A site that mixes acidic, basic and nonpolar side chains asks a binder to pair with charges of both signs while covering the greasy patches between them. The target here, a muconolactone isomerase domain-containing protein, presented such a surface across helices, strands and loops. All structures and binding outcomes below were computed predictions, and none was measured in an experiment.

Target: MARLSGKIRCNFAYTIKHKIMENQKNNIPDFTTPTTKILAIGRWTEKGLNPETRLPVMTKEVPATVRLYLTGAIEMWYVKPDLSGVVFIMNVADVDTAHQLLEKLPLGQAGMMEFDYTPLGPITPLRFLLSEEDAA

Starting antibody Fv: VH: EVQLVESGGGLVQPGGSLRLSCAASGLTLSNRIMSWVRQAPGKGLEWVSVFFSGRNRSNADSVKGRFTISRDNSKNTLYLQMNSLRAEDTAVYYCARTRGMHGLGVWGQGTTVTVSS VL: DIQMTQSPSSLSASVGDRVTITCRASQSIDTFLNWYQQKPGKAPKLLIYAADNLESGVPSRFSGSGSGTDFTLTISSLQPEDFAIYYCQETWKILTPSTFGPGTKVDIK

In silico complex, binder last:
């Protein structure tokens, strides 16, 4: 059985290598991923650094953000430990929708917070771990 | 301080091609929404192309199928490949950064494209 | 998609005058509206964002108002350096090229 074990191991490695070479030869695999989430990182503007003007807006911000969360549009949200900003994972498929939802909130409307957006999607390269038999 | 510097403009015949470059300093482009805005002589502003990453890009209808926006992160440079140029593409082309609701807060000085026989 | 119009297309006014420029969107864009100033031979400069927020370094004589479809830029006391063309822009979408208004030229008399 040692020869059969070695042959199985060699055939497995050959199969993986052959699949990679076939994909390179015939067609490059499409590892692009659809956008299914948006990461949004909020940062204070200069206007948002003044605590006297920020506090009244913050009292409106929290309920508005909770209402947005309860629609299902916010999957996860956090503050940064240094209090420099906020992080959202949005359940939306495009940056324009995340922009419209988040920058409608009181801090965005007051010009006190700006956002950077990063589209996210499934980790499609993980399909490389699937065997030909599982794909069938 | 943030600077955007456009280059690659010039005189080209109709049907020709040009590639515009926008080199950034003081700003890393890889996590930013970047745009090309053009202005024909004596005319208003036209937002012609926008890029963030991968499939998150779009062109105005006026240039759809002819222009391709792209970015090289290792060179921190945005590109606009312009093919099948027409006389109406004659304009100053600006590179700009979009900041969500804050809009186009950082602009380059522009590069001139002239399309004529 | 969203079309922007501006009124008037041009105007002349004296130093010290109050100047009002209007912008209209073809559909509601909430407060997602910016104003830019452009002087000859220069790139545009952001003045107002989110309808009524003054950009840092912009003089307080500039102000914006409106929501939905109708927006106004006001210069409370026109100065000689305010000779320029003023553009509105919808920011309802940021990954789709949007429309600028056609511009309003302000001449100082």

The prefixes H: and L: mark the binder's heavy and light chains, and target residues have no prefix. Numbering is sequential along each chain. Each variant was built from and compared with the reference, the best design up to that point.

## Variant 1: H:53, H:102 and L:98

The first variant put threonine in place of H:Ser53, arginine in place of H:His102 and threonine in place of L:Ser98. The histidine, in CDR-H3, lay against Glu114, while neither serine had a lasting target contact. The mutations were predicted to leave the binder better able to bind, and this variant became the reference.

H:Arg102 still lay against Glu114 and added a salt bridge to it, although H:Arg32 lost its bridge to Asp116. Neither threonine engaged the target. Arginine, more reliably charged than histidine, was a plausible source of the gain, but it was not tried alone.

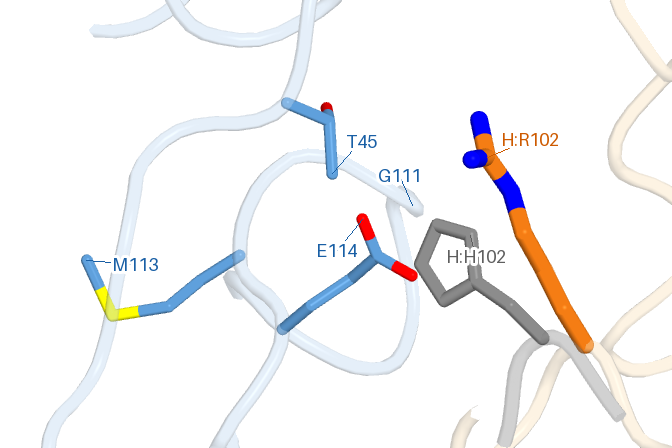
Arginine in place of H:His102 near Gly111 and Glu114, with the old side chain gray, the new one orange and target residues blue. Here and below, any dashes link polar atoms that lie close in one sampled model; the discussion ignores those that don't recur across predictions.

## Variant 2: L:56 and L:95

Next came glycine in place of L:Ser56, which grazed Glu46, and isoleucine in place of L:Leu95, which touched Val95 and made a backbone hydrogen bond to Asp96. The modelled complex appeared about as stable as the reference, which was retained.

Glycine gave up a marginal contact, and isoleucine kept both of leucine's interactions, suggesting that either aliphatic shape suited Val95.

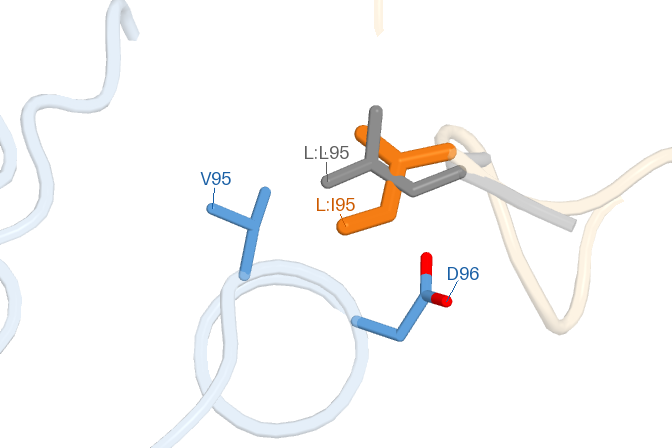
Isoleucine in place of L:Leu95, beside Val95 and Asp96.

## Variant 3: H:55, L:92 and L:93

This variant carried threonine in place of H:Arg55, tyrosine in place of L:Trp92 and aspartate in place of L:Lys93. The arginine had hydrogen-bonded to the Thr33 backbone, the tryptophan had covered Gln100 and Lys104, and the lysine had rested against Asp96. The prediction was a far inferior binder, and it was dropped.

No reliable bound arrangement emerged. Aspartate beside Asp96 may have been repelled, but the other mutations could also have contributed.

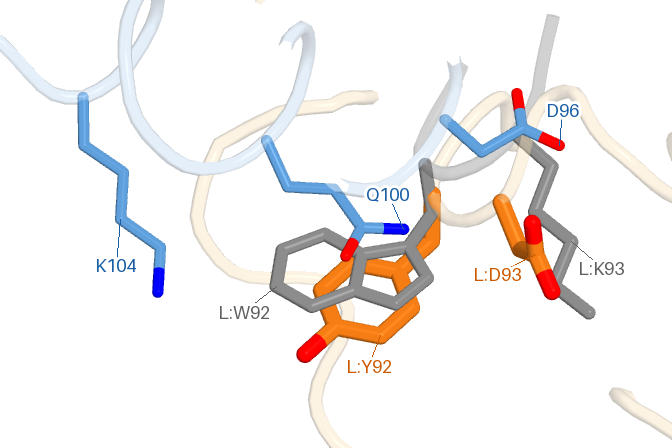
Tyrosine in place of L:Trp92 and aspartate in place of L:Lys93, overlaid on the reference pose with Asp96, Gln100 and Lys104.

## Variant 4: L:30, L:31 and L:94

The mutations were methionine in place of L:Asp30, serine in place of L:Thr31 and tyrosine in place of L:Ile94. The aspartate had formed a salt bridge with Lys104, the threonine had hydrogen-bonded to Gln109, and the isoleucine had nestled against Val95, His99 and Tyr117. In the prediction, the binder held the target far less firmly, so the reference stood.

The binder could not be placed with confidence. A lost charge pair and crowding by tyrosine were both possible causes.

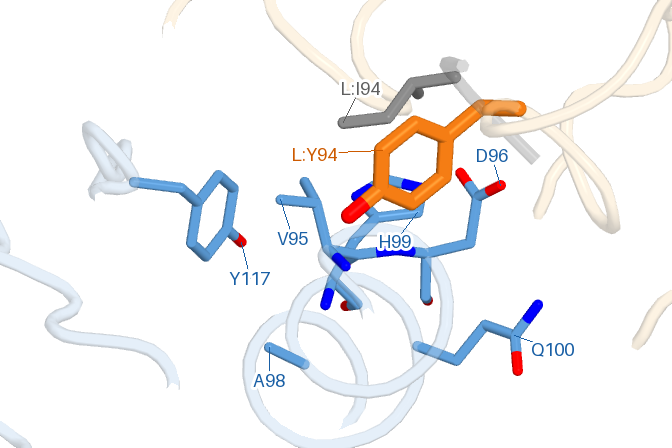
Tyrosine in place of L:Ile94, overlaid on the reference pose with Val95, His99 and Tyr117.

## Variant 5: H:55, H:100 and H:102

The heavy chain received tyrosine in place of H:Arg55, arginine in place of H:Gly100 and lysine in place of H:Arg102. The old residues had, respectively, hydrogen-bonded to the Thr33 backbone, brushed His99 and paired with Glu114. By prediction this binder likely ranked below the reference, and it was not kept.

H:Arg100 formed a salt bridge with Glu103, but the binder shifted, tyrosine found no steady partner, and lysine did not engage Glu114. The new bridge apparently could not repay what was lost.

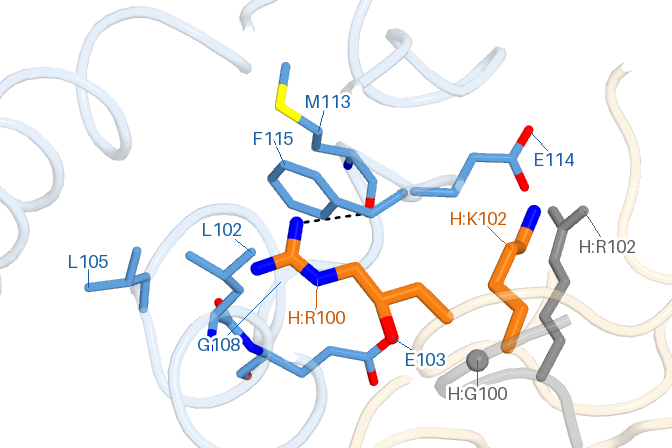
Arginine in place of H:Gly100 and lysine in place of H:Arg102, with Glu103, Glu114 and Phe115.

## Variant 6: H:99 and L:32

Glutamate in place of H:Arg99 accompanied tyrosine in place of L:Phe32. The arginine had paired with Glu114 while lying near Arg43, and the phenylalanine had sat against His99, Gln100, Glu103 and Lys104. If tested, this variant was expected to come out far behind the reference, and it was set aside.

Its bound position was uncertain. Glutamate could have been repelled by Glu114, and the tyrosine hydroxyl may have lacked room against the helix.

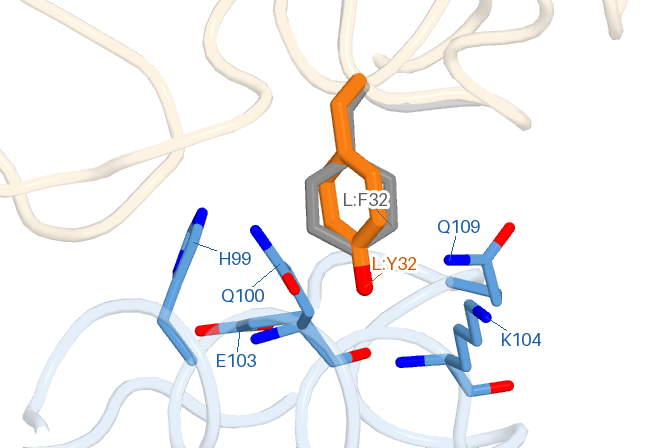
Tyrosine in place of L:Phe32, overlaid on the reference pose with His99, Gln100, Glu103 and Lys104.

## Variant 7: L:94

The sole mutation was leucine in place of L:Ile94, the CDR-L3 residue touching Val95, His99 and Tyr117. It was predicted to leave the binder about as able to bind, and the reference was unchanged.

Leucine retained His99 and the backbone hydrogen bond to Asp96, so this side chain's contacts with Val95 and Tyr117 seemed dispensable.

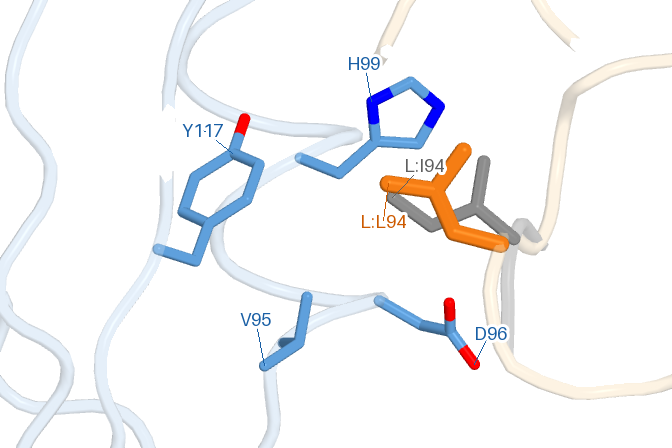
Leucine in place of L:Ile94, with Val95, Asp96, His99 and Tyr117.

## Variant 8: H:98

Isoleucine in place of H:Thr98 altered a CDR-H3 residue with no persistent target contact. The computed complex appeared more stable than the reference, and the mutation was carried forward.

Isoleucine made no steady contact either, so direct interactions did not explain the gain. H:Arg32 regained its salt bridge with Asp116, while L:Tyr49 lost a hydrogen bond to the Gly111 backbone. An indirect effect on loop shape was one possibility.

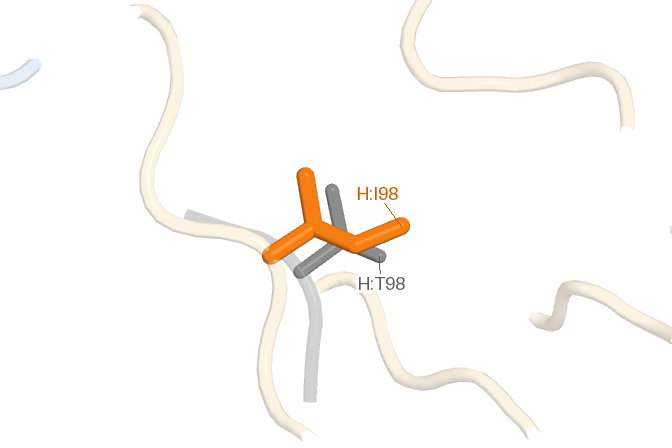
Isoleucine in place of H:Thr98, with no target residue near enough to draw.

## Variant 9: H:52, H:56 and L:30

This variant combined glycine in place of H:Phe52, leucine in place of H:Asn56 and asparagine in place of L:Asp30. The phenylalanine had covered Val95, Tyr117 and Pro119, H:Asn56 had skimmed Pro119, and the aspartate had paired with Lys104. It was predicted to prove a much poorer binder and was discarded.

No dependable complex was obtained. Removing both a nonpolar ring and a charge plausibly hurt, though their shares could not be separated.

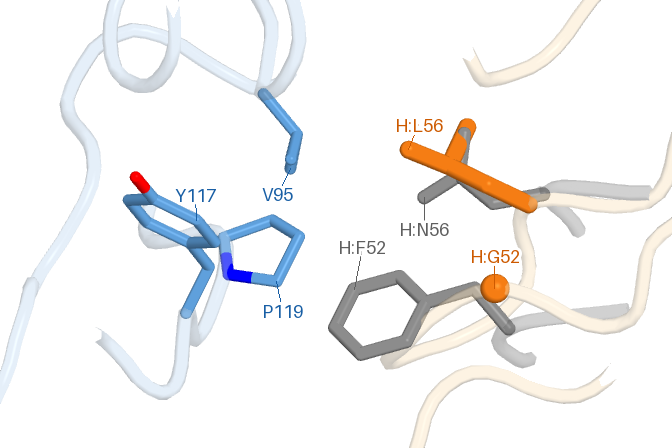
Glycine in place of H:Phe52 and leucine in place of H:Asn56, overlaid on the reference pose with Val95, Tyr117 and Pro119.

## Variant 10: H:52

Threonine in place of H:Phe52 changed only the CDR-H2 residue covering Val95, Tyr117 and Pro119. As modelled, the binder held the target much less firmly, and phenylalanine stayed.

Threonine touched and hydrogen-bonded to Asp96, but lost all of the ring's partners. Burying that nonpolar patch was probably worth more than a hydrogen bond that water could also supply.

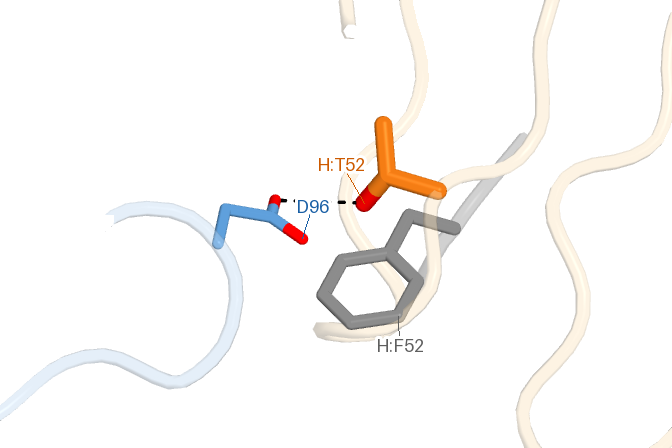
Threonine in place of H:Phe52 beside Asp96, with the reference binder overlaid on the new pose.

## Variant 11: L:94

Valine in place of L:Ile94 shortened the side chain facing Val95, His99 and Tyr117. The binder was predicted to rank alongside the reference, which remained in use.

Like leucine, valine kept the His99 contact and the backbone bond to Asp96. The position appeared to accept several modest aliphatic side chains.

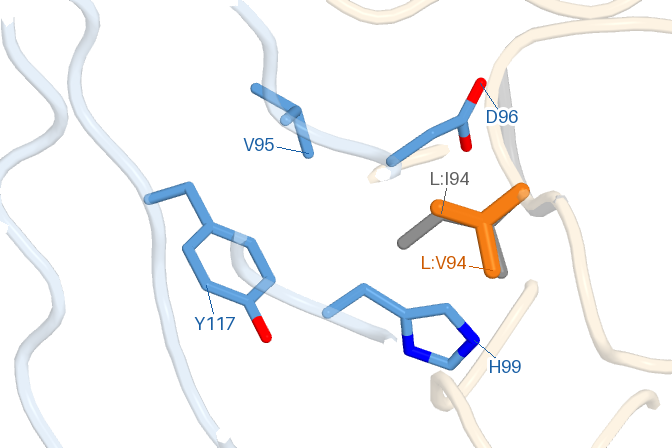
Valine in place of L:Ile94, with Val95, Asp96, His99 and Tyr117.

## Variant 12: L:49 and L:94

Histidine in place of L:Tyr49, a framework residue lying against Gly111, came with leucine in place of L:Ile94, which touched Val95, His99 and Tyr117. The variant was expected to come out ahead if tested, and it became the reference.

Histidine stayed against Gly111 and hydrogen-bonded to the backbones of Gln109 and Gly111, while H:Met101 and L:Ala50 gained contact with Gln109. Leucine again kept His99 and Asp96. Since leucine alone had been neutral in an earlier reference, the compact, polar histidine was the likelier contributor.

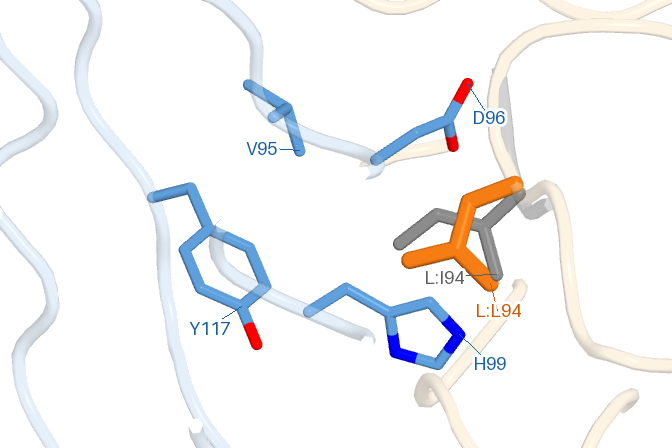
Leucine in place of L:Ile94, shown near Val95, Asp96, His99 and Tyr117.

## Variant 13: H:100, L:32 and L:50

The mutations were serine in place of H:Gly100, tyrosine in place of L:Phe32 and leucine in place of L:Ala50. The glycine had lightly touched His99 and Glu103, the phenylalanine had lain along the same helix, and the alanine had met Gln109. The variant was predicted to be far less able to bind and was not adopted.

Its placement remained unresolved. Every mutation added bulk, so crowding was a reasonable guess. Both variants containing L:Tyr32 fared badly, but neither isolated it.

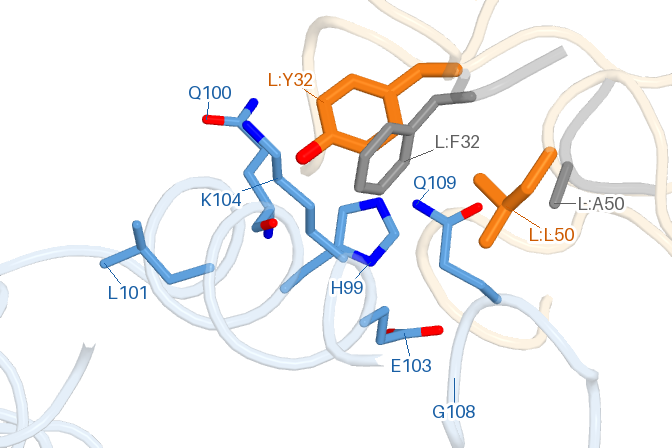
Tyrosine in place of L:Phe32 and leucine in place of L:Ala50, overlaid on the reference pose with His99, Glu103, Lys104 and Gln109.

## Variant 14: H:32, H:102 and L:92

Phenylalanine in place of H:Arg32 joined tyrosine in place of both H:Arg102 and L:Trp92. The arginines had formed salt bridges with Asp116 and Glu114, respectively, and the tryptophan had contacted Gln100. The predicted complex appeared far less stable than the reference, which was kept.

No trustworthy binding geometry was found. Withdrawing positive partners from the acidic strand may have contributed, as may shrinking the ring at L:92.

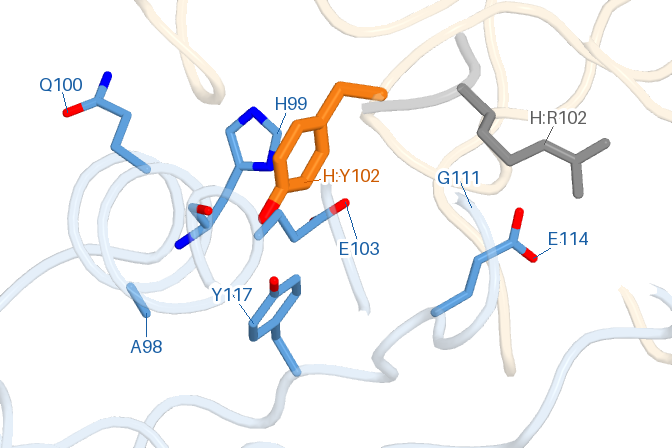
Tyrosine in place of H:Arg102, overlaid on the reference pose with Glu103, Gly111 and Glu114.

## Variant 15: H:32 and L:49

Leucine went in place of both H:Arg32, the partner of Asp116, and L:His49, which had hydrogen-bonded to the Gln109 and Gly111 backbones. The result was predicted to prove a markedly inferior binder, and the reference stood.

H:Leu32 only brushed Arg43 and Glu114, and L:Leu49 touched Gly111 without the hydrogen bonds. H:Arg102 also lost its bridge to Glu114. Nonpolar contact apparently could not replace these polar interactions.

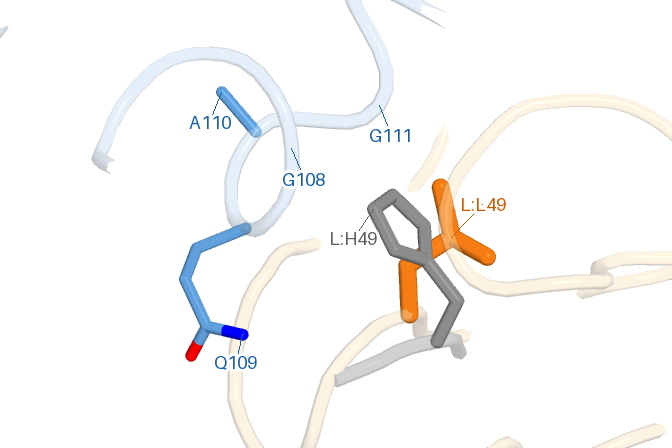
Leucine in place of L:His49, with Gln109 and Gly111.

## What the target asked of a binder

Variant 12 was the best design overall, with a confidently modelled interface and far better predicted binding than the start. It carried H:Thr53, H:Ile98, H:Arg102, L:His49, L:Leu94 and L:Thr98.

Final design: VH: EVQLVESGGGLVQPGGSLRLSCAASGLTLSNRIMSWVRQAPGKGLEWVSVFFTGRNRSNADSVKGRFTISRDNSKNTLYLQMNSLRAEDTAVYYCARIRGMRGLGVWGQGTTVTVSS VL: DIQMTQSPSSLSASVGDRVTITCRASQSIDTFLNWYQQKPGKAPKLLIHAADNLESGVPSRFSGSGSGTDFTLTISSLQPEDFAIYYCQETWKLLTPTTFGPGTKVDIK

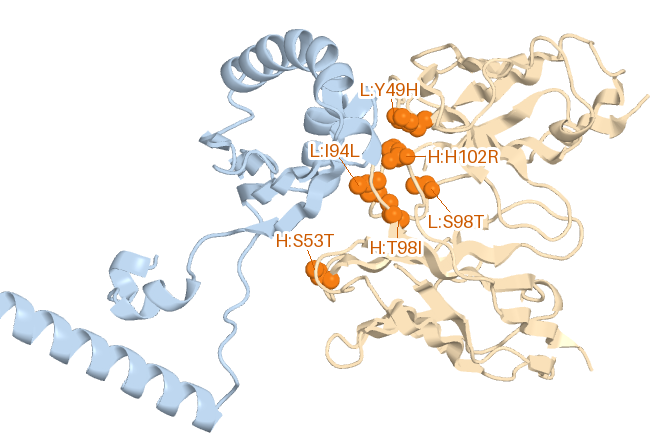
The final complex, with the target pale blue, the binder pale orange and side chains that differ from the start as orange spheres.

The predictions favored arginines at H:32, H:99 and H:102 facing Asp116 and Glu114, and aspartate at L:30 facing Lys104. They favored phenylalanine at H:52 over Val95 and Pro119, phenylalanine at L:32 and tryptophan at L:92 against the helix around Gln100, and histidine at L:49 for the backbone at Gln109 and Gly111. Of these preferences, only that at H:52 rested on a single mutation. CDR-L3 held Asp96 through its backbone and tolerated aliphatic exchanges at L:94 and L:95, while isoleucine at H:98 helped without steady target contact.

The clearest thing to avoid was a small residue at H:52. Less certainly, because the mutations came in groups, the predictions also disfavored removing or reversing the paired charges, placing an acid beside Asp96, and adding bulk at H:100, L:32, L:50 or L:94.